Engineer: The target is a MarR family protein from Alphaproteobacteria: MQKKALDGYISYALATAHRSVDMSIKARLKKHGVQLEAWRIMECLNAENHLTMGALAKAVLINPPTLSKLVDRMVSDGLVHRLIAVSDHRQINLLLTDLGRHRMLKIRKDVEDQDEVLIGKLDGREQSVLIDLLFKLSN

The starting binder is a nanobody: EVQLVESGGGLVQPGGSLTLSCAASGFSISNYIMAWYRQAPGKKRELVAFIRRRGSTNYMDSVKGRFTISRDNAKNSVYLQMNSLRAEDTAVYYCAALDFYLFRPSWGQGTLVTVSS

Predicted structure:
Amino acid sequence: MQKKALDGYISYALATAHRSVDMSIKARLKKHGVQLEAWRIMECLNAENHLTMGALAKAVLINPPTLSKLVDRMVSDGLVHRLIAVSDHRQINLLLTDLGRHRMLKIRKDVEDQDEVLIGKLDGREQSVLIDLLFKLSN
Amino acid sequence: EVQLVESGGGLVQPGGSLTLSCAASGFSISNYIMAWYRQAPGKKRELVAFIRRRGSTNYMDSVKGRFTISRDNAKNSVYLQMNSLRAEDTAVYYCAALDFYLFRPSWGQGTLVTVSS
């Protein structure tokens, strides 16, 4: 096993684990032709309305300029509707279209299956500890 | 307004059973991992069980085989069936919705379970 200069840092270990998990989810999303971040946008819009662009960018883990371009593509693809809030020109209300909702639900089944595979690498105690540690490290 | 309201706690003898309920309002539990935590006097809050969106479950070792978590998305409710209760199960039990994209659980107020002769 090759020892690397970064192996002693927990922040690096978390980054590599995150990348590995993301790659497995992205592989499932390939057959649906949907970027991971686009699917996350659809899930967020299905779960709640009236998010600001800043709040949505935080929730889907990308910066606001990248989010804006992705949203423009999703509007062009008919997955979301853009509504203009009259009272605040910086706030953009987004709604999931019927097409967007239908596609989000089909993708969700595969993502949930892959999430079960990932969690299945851990026993029950390990899963509980992981959830607790993720909340501790994120707050 | 987002709320989680626990109920079903009480005094029970060792070996007895209780069913805890958690009613959610202001949001749909169908979008969340739902969990039960407990906190005994002088102890840290600990994760007891959780249930994912599609129903797969997970339990802490000391309650496995005795407790069953379940969800009813149509009633927007989560349950904890507790059997073969022991004195060490005495705690305030909390329902939680785990929201990783906001990086915090949303908590209920808790329901007290006392296991005593």
């Amino acid at each position: 096993m090759q020892k690397k200069a970064l192996d002693g840092y927990i922040s690096y270990a978390l980054a590599t684990a995150h990348r590995s998990v993301d790659m497995s989810i992205k592989a499932r999303l390939k057959k649906h032709g949907v970027q991971l971040e686009a699917w996350r946008i659809m899930e967020c819009l299905n779960a709640e309305n009236h998010l600001t662009m800043g709040a949505l960018a935080k929730a889907v883990l990308i910066n606001p300029p990248t989010l804006s371009k992705l949203v423009d593509r999703m509007v062009s693809d008919g997955l979301v509707h853009r509504l203009i809030a009259v009272s605040d020109h910086r706030q953009i209300n987004l709604l999931l279209t019927d097409l967007g909702r239908h596609r989000m639900l089909k993708i969700r089944k595969d993502v949930e299956d892959q999430d079960e595979v990932l969690i299945g690498k851990l026993d029950g105690r390990e899963q509980s500890v992981l959830i607790d540690l993720l909340f501790k490290l994120s707050n | 307004e987002v709320q989680l309201v626990e109920s079903g706690g009480g005094l029970v003898q060792p070996g007895g059973s209780l069913t805890l309920s958690c009613a959610a309002s202001g949001f749909s539990i169908s979008n969340y991992i739902m969990a039960w935590y407990r906190q005994a006097p002088g102890k840290k809050r600990e994760l007891v069980a959780f249930i994912r969106r599609r129903g797969s479950t997970n339990y802490m070792d000391s309650v496995k085989g005795r407790f069953t978590i379940s969800r009813d998305n149509a009633k927007n409710s989560v349950y904890l069936q507790m059997n073969s209760l022991r004195a060490e199960d005495t705690a305030v039990y909390y329902c939680a919705a785990l929201d990783f994209y906001l990086f915090r659980p949303s908590w209920g107020q808790g329901t007290l379970v006392t296991v005593s002769s």

How does it sit?

Analyst: Numbered sequentially rather than by an antibody scheme, its CDR2 faces acidic helices: R52 pairs with target E116, R53 with target E43, and R54 with target E112 and D113. Binder L47 and F50 cover target I131, while L98, F100 and P105 of CDR3 gather around target F135. All structures and binding effects here are computed, not measured.

Engineer: What does N31->D/R52->T do?

Analyst: It gives a predicted loss, with no reliable pose. Threonine cannot keep arginine's salt bridge to target E116, which may matter, although binder N31, at the interface's edge, changes too.

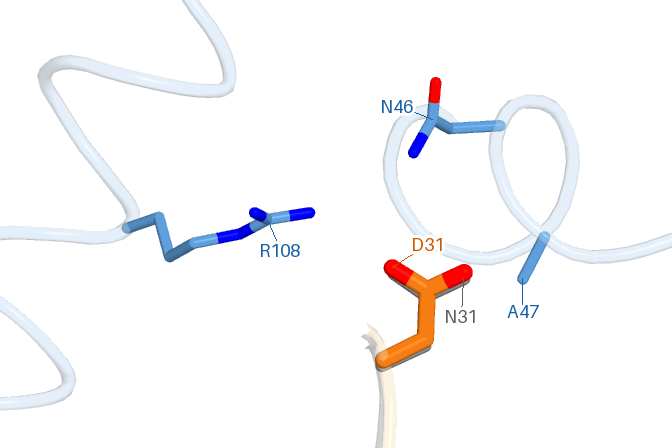
N31->D near target N46, A47 and R108, with the old side chain gray, the new one orange and target residues blue. Dashes in these pictures mark polar contacts in a single prediction; the text goes by what most predictions agree on, which may be fewer bonds.

Engineer: And F50->E/L98->W?

Analyst: That is expected to hurt. The placement is uncertain, but glutamate puts charge where a ring covered target I131, and tryptophan may crowd target F135.

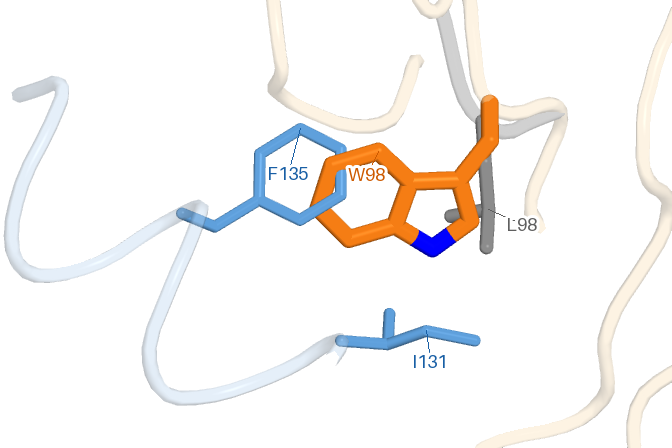
L98->W, laid onto the earlier pose, with target I131 and F135.

Engineer: What about F103->M/P105->R?

Analyst: A large predicted gain, and this becomes the parent sequence. Binder F103 had no stable contact, whereas flexible methionine lies against target L134, F135 and S138, its backbone hydrogen-bonding to target N139. Arginine keeps proline's contact with target F135 and adds a salt bridge to target D132. The pose also shifts, and neither mutation can take sole credit.

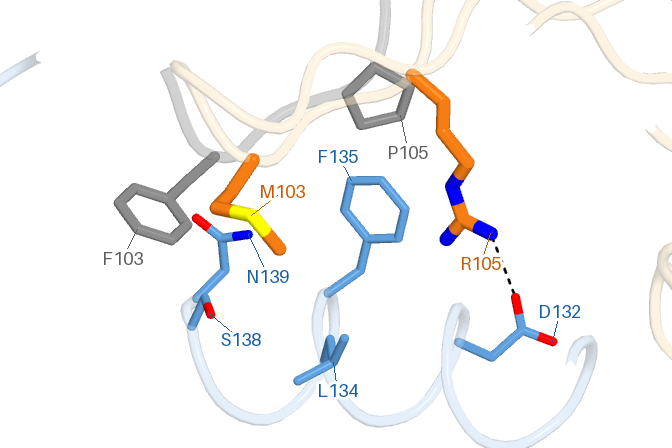
F103->M/P105->R with target D132, L134, F135, S138 and N139.

Engineer: How does F100->L/R105->Y fare?

Analyst: It is predicted to be very damaging, and no dependable pose emerges. Both original residues touch target F135. Leucine gives up an aromatic ring there, and tyrosine lacks the charge to pair with target D132; either could contribute.

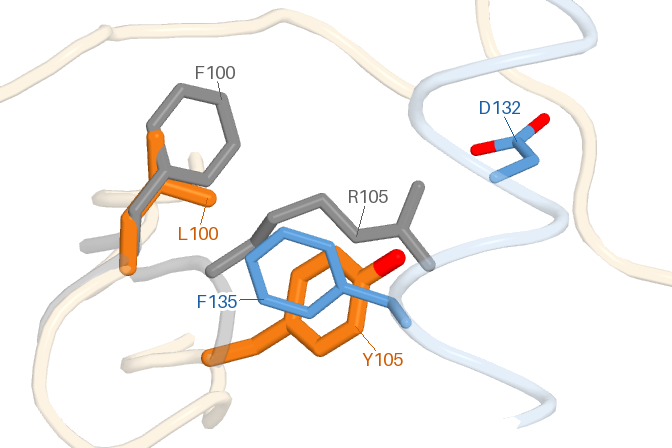
F100->L/R105->Y with target D132 and F135.

Engineer: And R53->T/M103->G?

Analyst: This round brings a predicted loss. Threonine drops the salt bridge to target E43. Glycine keeps the backbone bond to target N139 but has no side chain to cover target L134, F135 and S138.

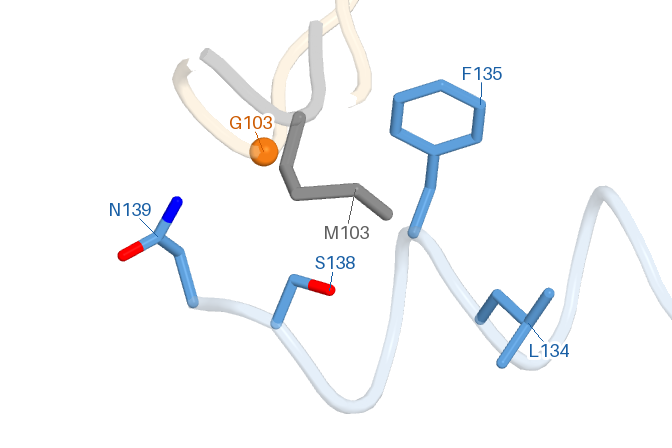
M103->G with target L134, F135, S138 and N139.

Engineer: What comes of S56->N/M103->Q?

Analyst: It is predicted to be tolerated, though the parent sequence stays. Asparagine preserves serine's hydrogen bond to target E116, while glutamine retains only the contact with target S138. New hydrogen bonds from binder N58 to target G124 and S128 may compensate.

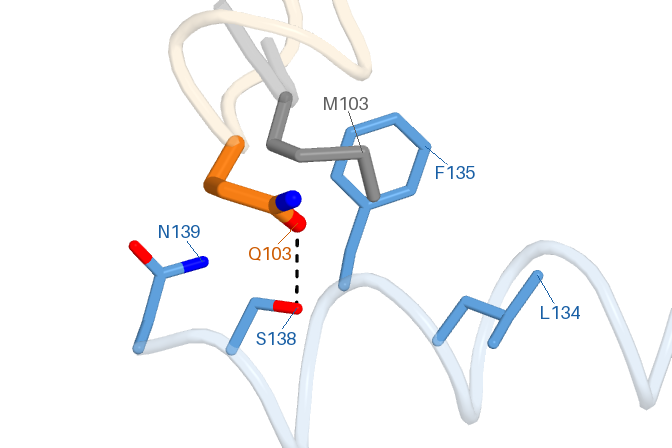
M103->Q with target L134, F135, S138 and N139.

Engineer: And Y59->N/R104->I?

Analyst: A large predicted loss, without a trustworthy pose. Binder Y59 only grazes target G124, as binder R104 does target F135, so the contacts don't explain it.

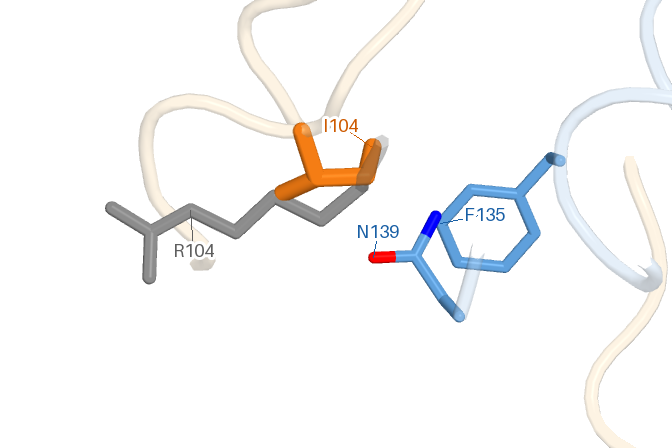
R104->I with target F135 and N139.

Engineer: What about R52->A/M103->D?

Analyst: That is expected to hurt badly, and the placement is unresolved. Alanine removes the salt bridges that binder R52 now makes with target D115 and E116. Aspartate would bring charge against target L134 and F135, probably a poor match for their nonpolar surface.

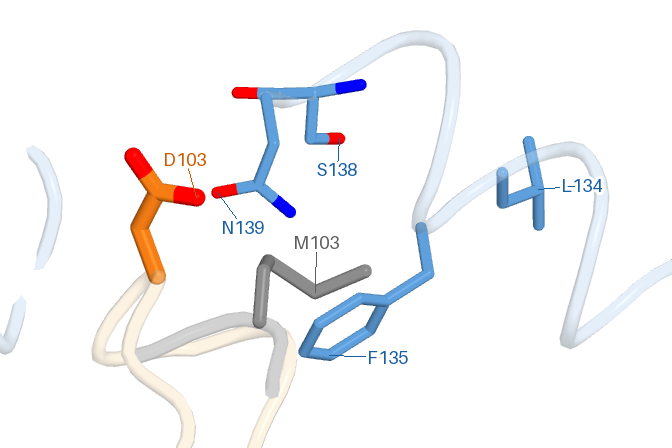
M103->D with target L134, F135, S138 and N139.

Engineer: How about N31->L/R52->I?

Analyst: Predicted binding is essentially unchanged, and neither mutation is kept. Binder position 31 still just brushes target A47. Isoleucine rests against target E116 without arginine's salt bridges, suggesting those are dispensable.

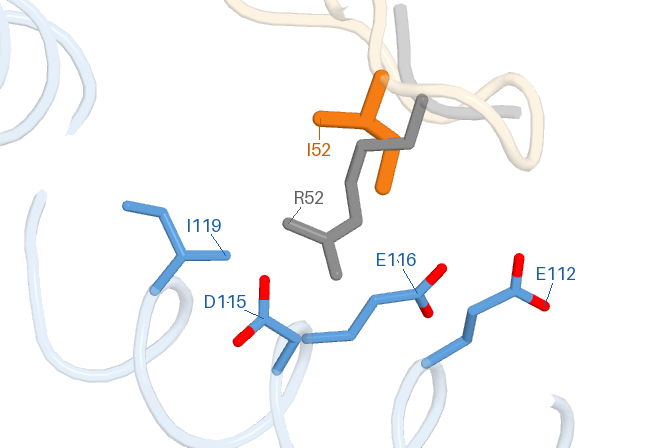
R52->I with target E112, D115, E116 and I119.

Engineer: And R52->I/M103->L?

Analyst: This pair is predicted to be very damaging and yields no credible pose. Isoleucine was tolerated in the previous round, so suspicion falls on branched leucine, which may fit target L134 and F135 less well than methionine.

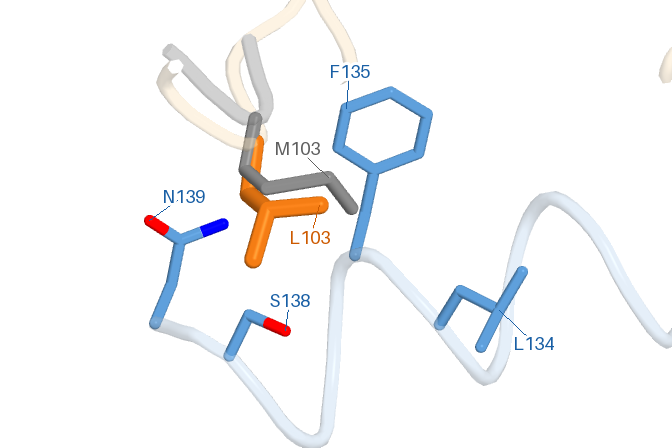
M103->L with target L134, F135, S138 and N139.

Engineer: What does R52->L/D99->I do?

Analyst: It is predicted to be strongly advantageous and becomes the parent sequence. Leucine trades the salt bridges to target D115 and E116 for packing against E116, which now pairs with binder R54. Binder D99 barely reached target F135 and isoleucine has no steady partner, so contacts leave its share unexplained.

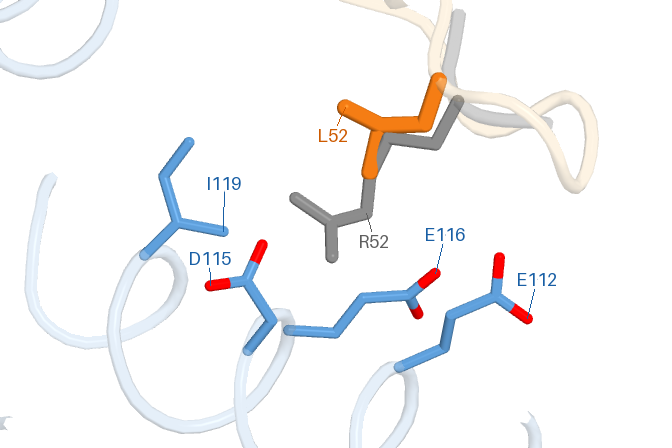
R52->L with target E112, D115, E116 and I119.

Engineer: And R104->F/R105->L?

Analyst: The result is a predicted loss. The pose shifts, with phenylalanine settling on target F135 and leucine moving to target E48. That packing apparently fails to make up for what goes, including the salt bridge to target D132.

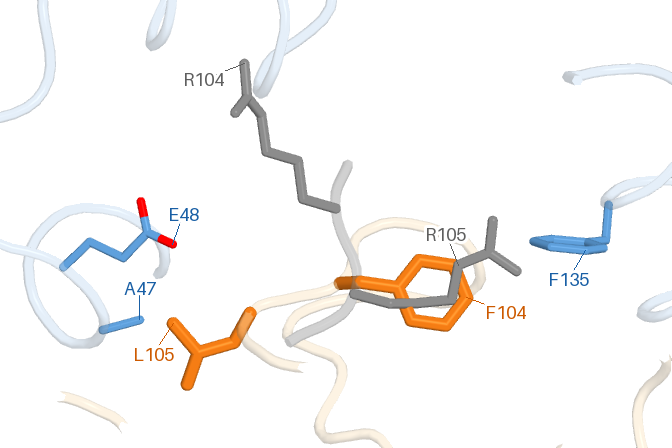
R104->F/R105->L with target A47, E48 and F135, the old binder laid onto the new pose.

Engineer: How does M103->L/R105->I fare?

Analyst: It is expected to hurt considerably. Leucine still reaches target S138 and N139 but leaves target L134 and F135. Isoleucine touches target F135 but cannot pair with target D132. Nonpolar character alone seems insufficient here.

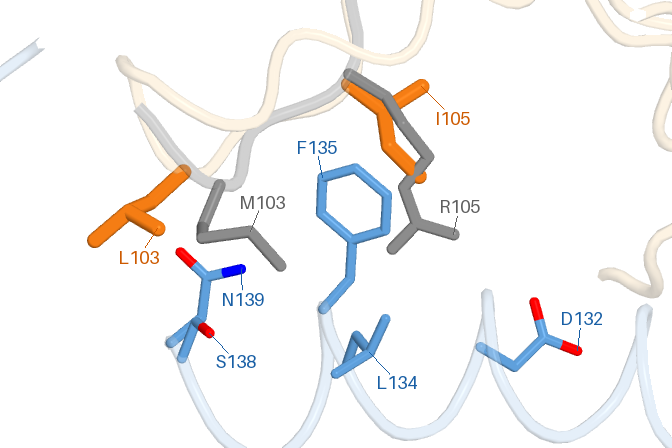
M103->L/R105->I with target D132, L134, F135, S138 and N139.

Engineer: What about F50->H/R54->K?

Analyst: That is predicted to be damaging. The smaller, more polar histidine keeps target I131 but loses target I119 and Q127. Lysine forms a salt bridge only with target D113, where arginine's broad charged group also paired with target E112 and E116.

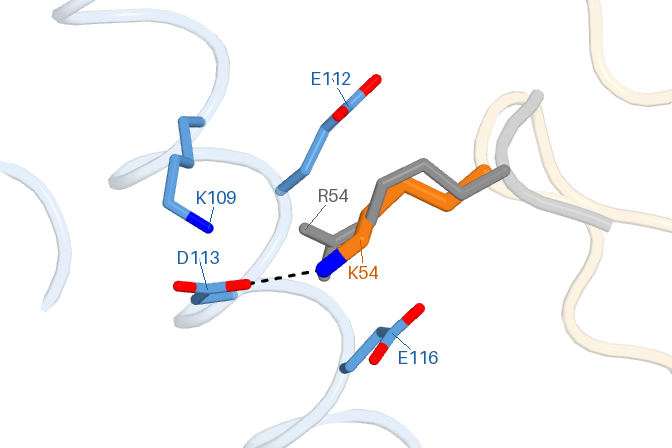
R54->K with target K109, E112, D113 and E116.

Engineer: And F100->L/R104->K?

Analyst: A large predicted loss follows. Both positions meet target F135 much as before. Binder L52 slips off target E116, but the contacts hardly explain an effect this size.

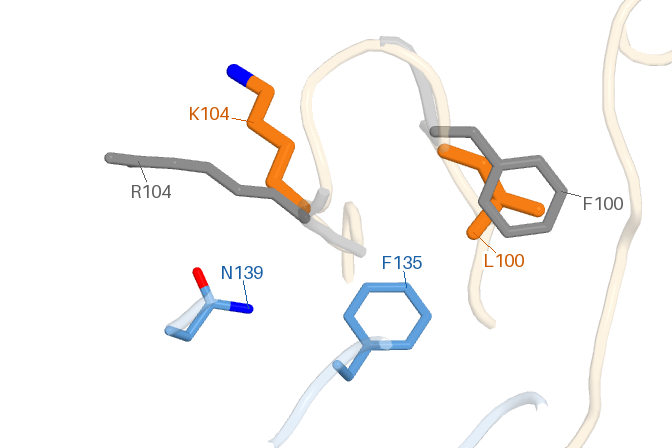
F100->L/R104->K with target F135 and N139.

Engineer: What comes of N58->D/R104->N?

Analyst: It is expected to hurt greatly, leaving no reliable placement. Binder N58 hydrogen-bonds to target S128 and the backbone of target G124, and aspartate's side chain cannot donate such bonds. Replacing binder R104 may matter too, despite its slight contact.

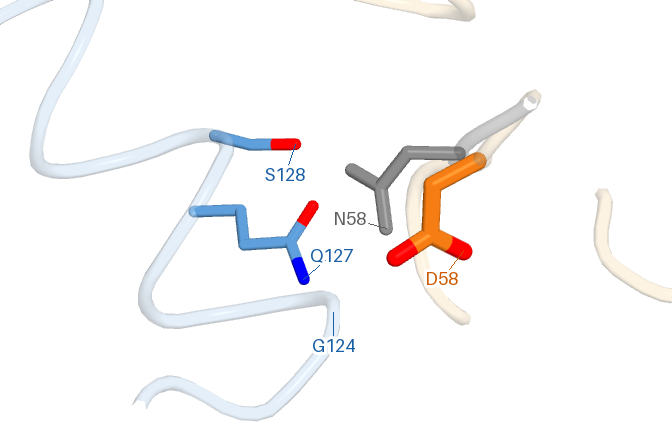
N58->D, laid onto the earlier pose, with target G124, Q127 and S128.

Engineer: And R54->K/M103->T?

Analyst: This round gives a large predicted loss. In a shifted pose, lysine pairs with target E112 and E116 but not D113. Threonine, perhaps too short to replace methionine, leaves the patch around target F135 for target A59.

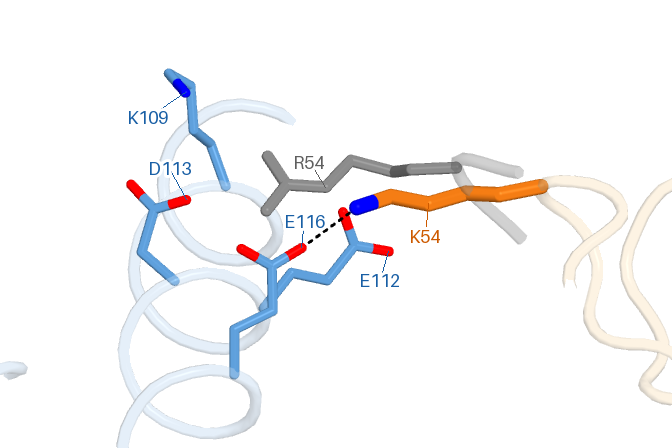
R54->K with target K109, E112, D113 and E116.

Engineer: How about L52->K/R54->H?

Analyst: It is predicted to be tolerated, with no gain, so the parent sequence stays. Histidine touches target E112 but loses arginine's salt bridges, while lysine pairs with target D115 and E116. The positive charge may simply be serving this acidic patch from another position.

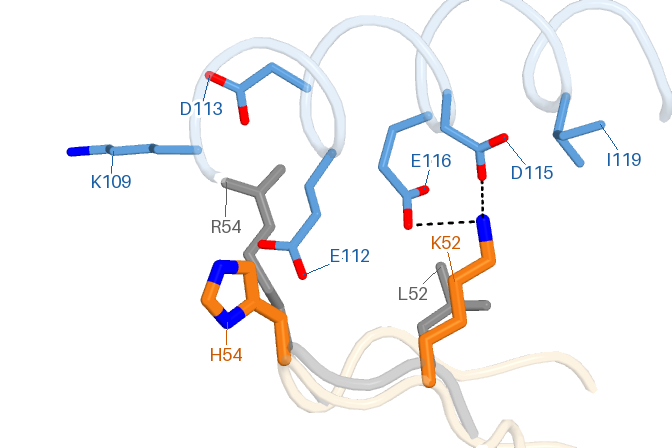
L52->K/R54->H with target K109, E112, D113, D115, E116 and I119.

Engineer: Which design is best overall?

Analyst: The one carrying R52->L/D99->I/F103->M/P105->R, a large predicted gain over the start, with moderate confidence in its modelled interface: EVQLVESGGGLVQPGGSLTLSCAASGFSISNYIMAWYRQAPGKKRELVAFILRRGSTNYMDSVKGRFTISRDNAKNSVYLQMNSLRAEDTAVYYCAALIFYLMRRSWGQGTLVTVSS

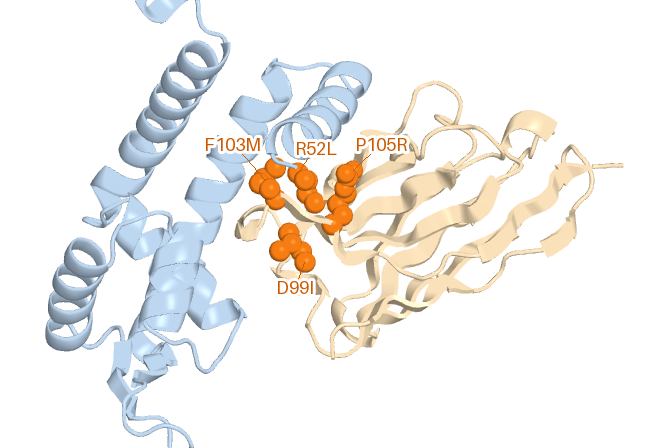
The final complex, target pale blue and binder pale orange, with side chains that differ from the start as orange spheres.

Engineer: What does this target want from a binder?

Analyst: The predictions favor nonpolar cover for target I131, L134 and F135, supplied by binder L47, F50, L98, F100 and M103, with binder R105 alongside pairing with target D132. Binder position 103 seems to suit a long, unbranched side chain: glutamine is tolerated, while glycine, aspartate, leucine and threonine appear only in predicted losses.

In CDR2, they favor positive charge facing target E112, D113 and E116, best supplied by binder R54 beside L52, a leucine that arrives together with I99. Binder K52 with H54 does about as well. Binder N58 adds hydrogen bonds to target G124 and S128.

They disfavor acidic residues at binder positions 50, 58 and 103, and replacing binder F100, R104 or R105. Since the mutations all come in pairs, each single-position preference remains an inference.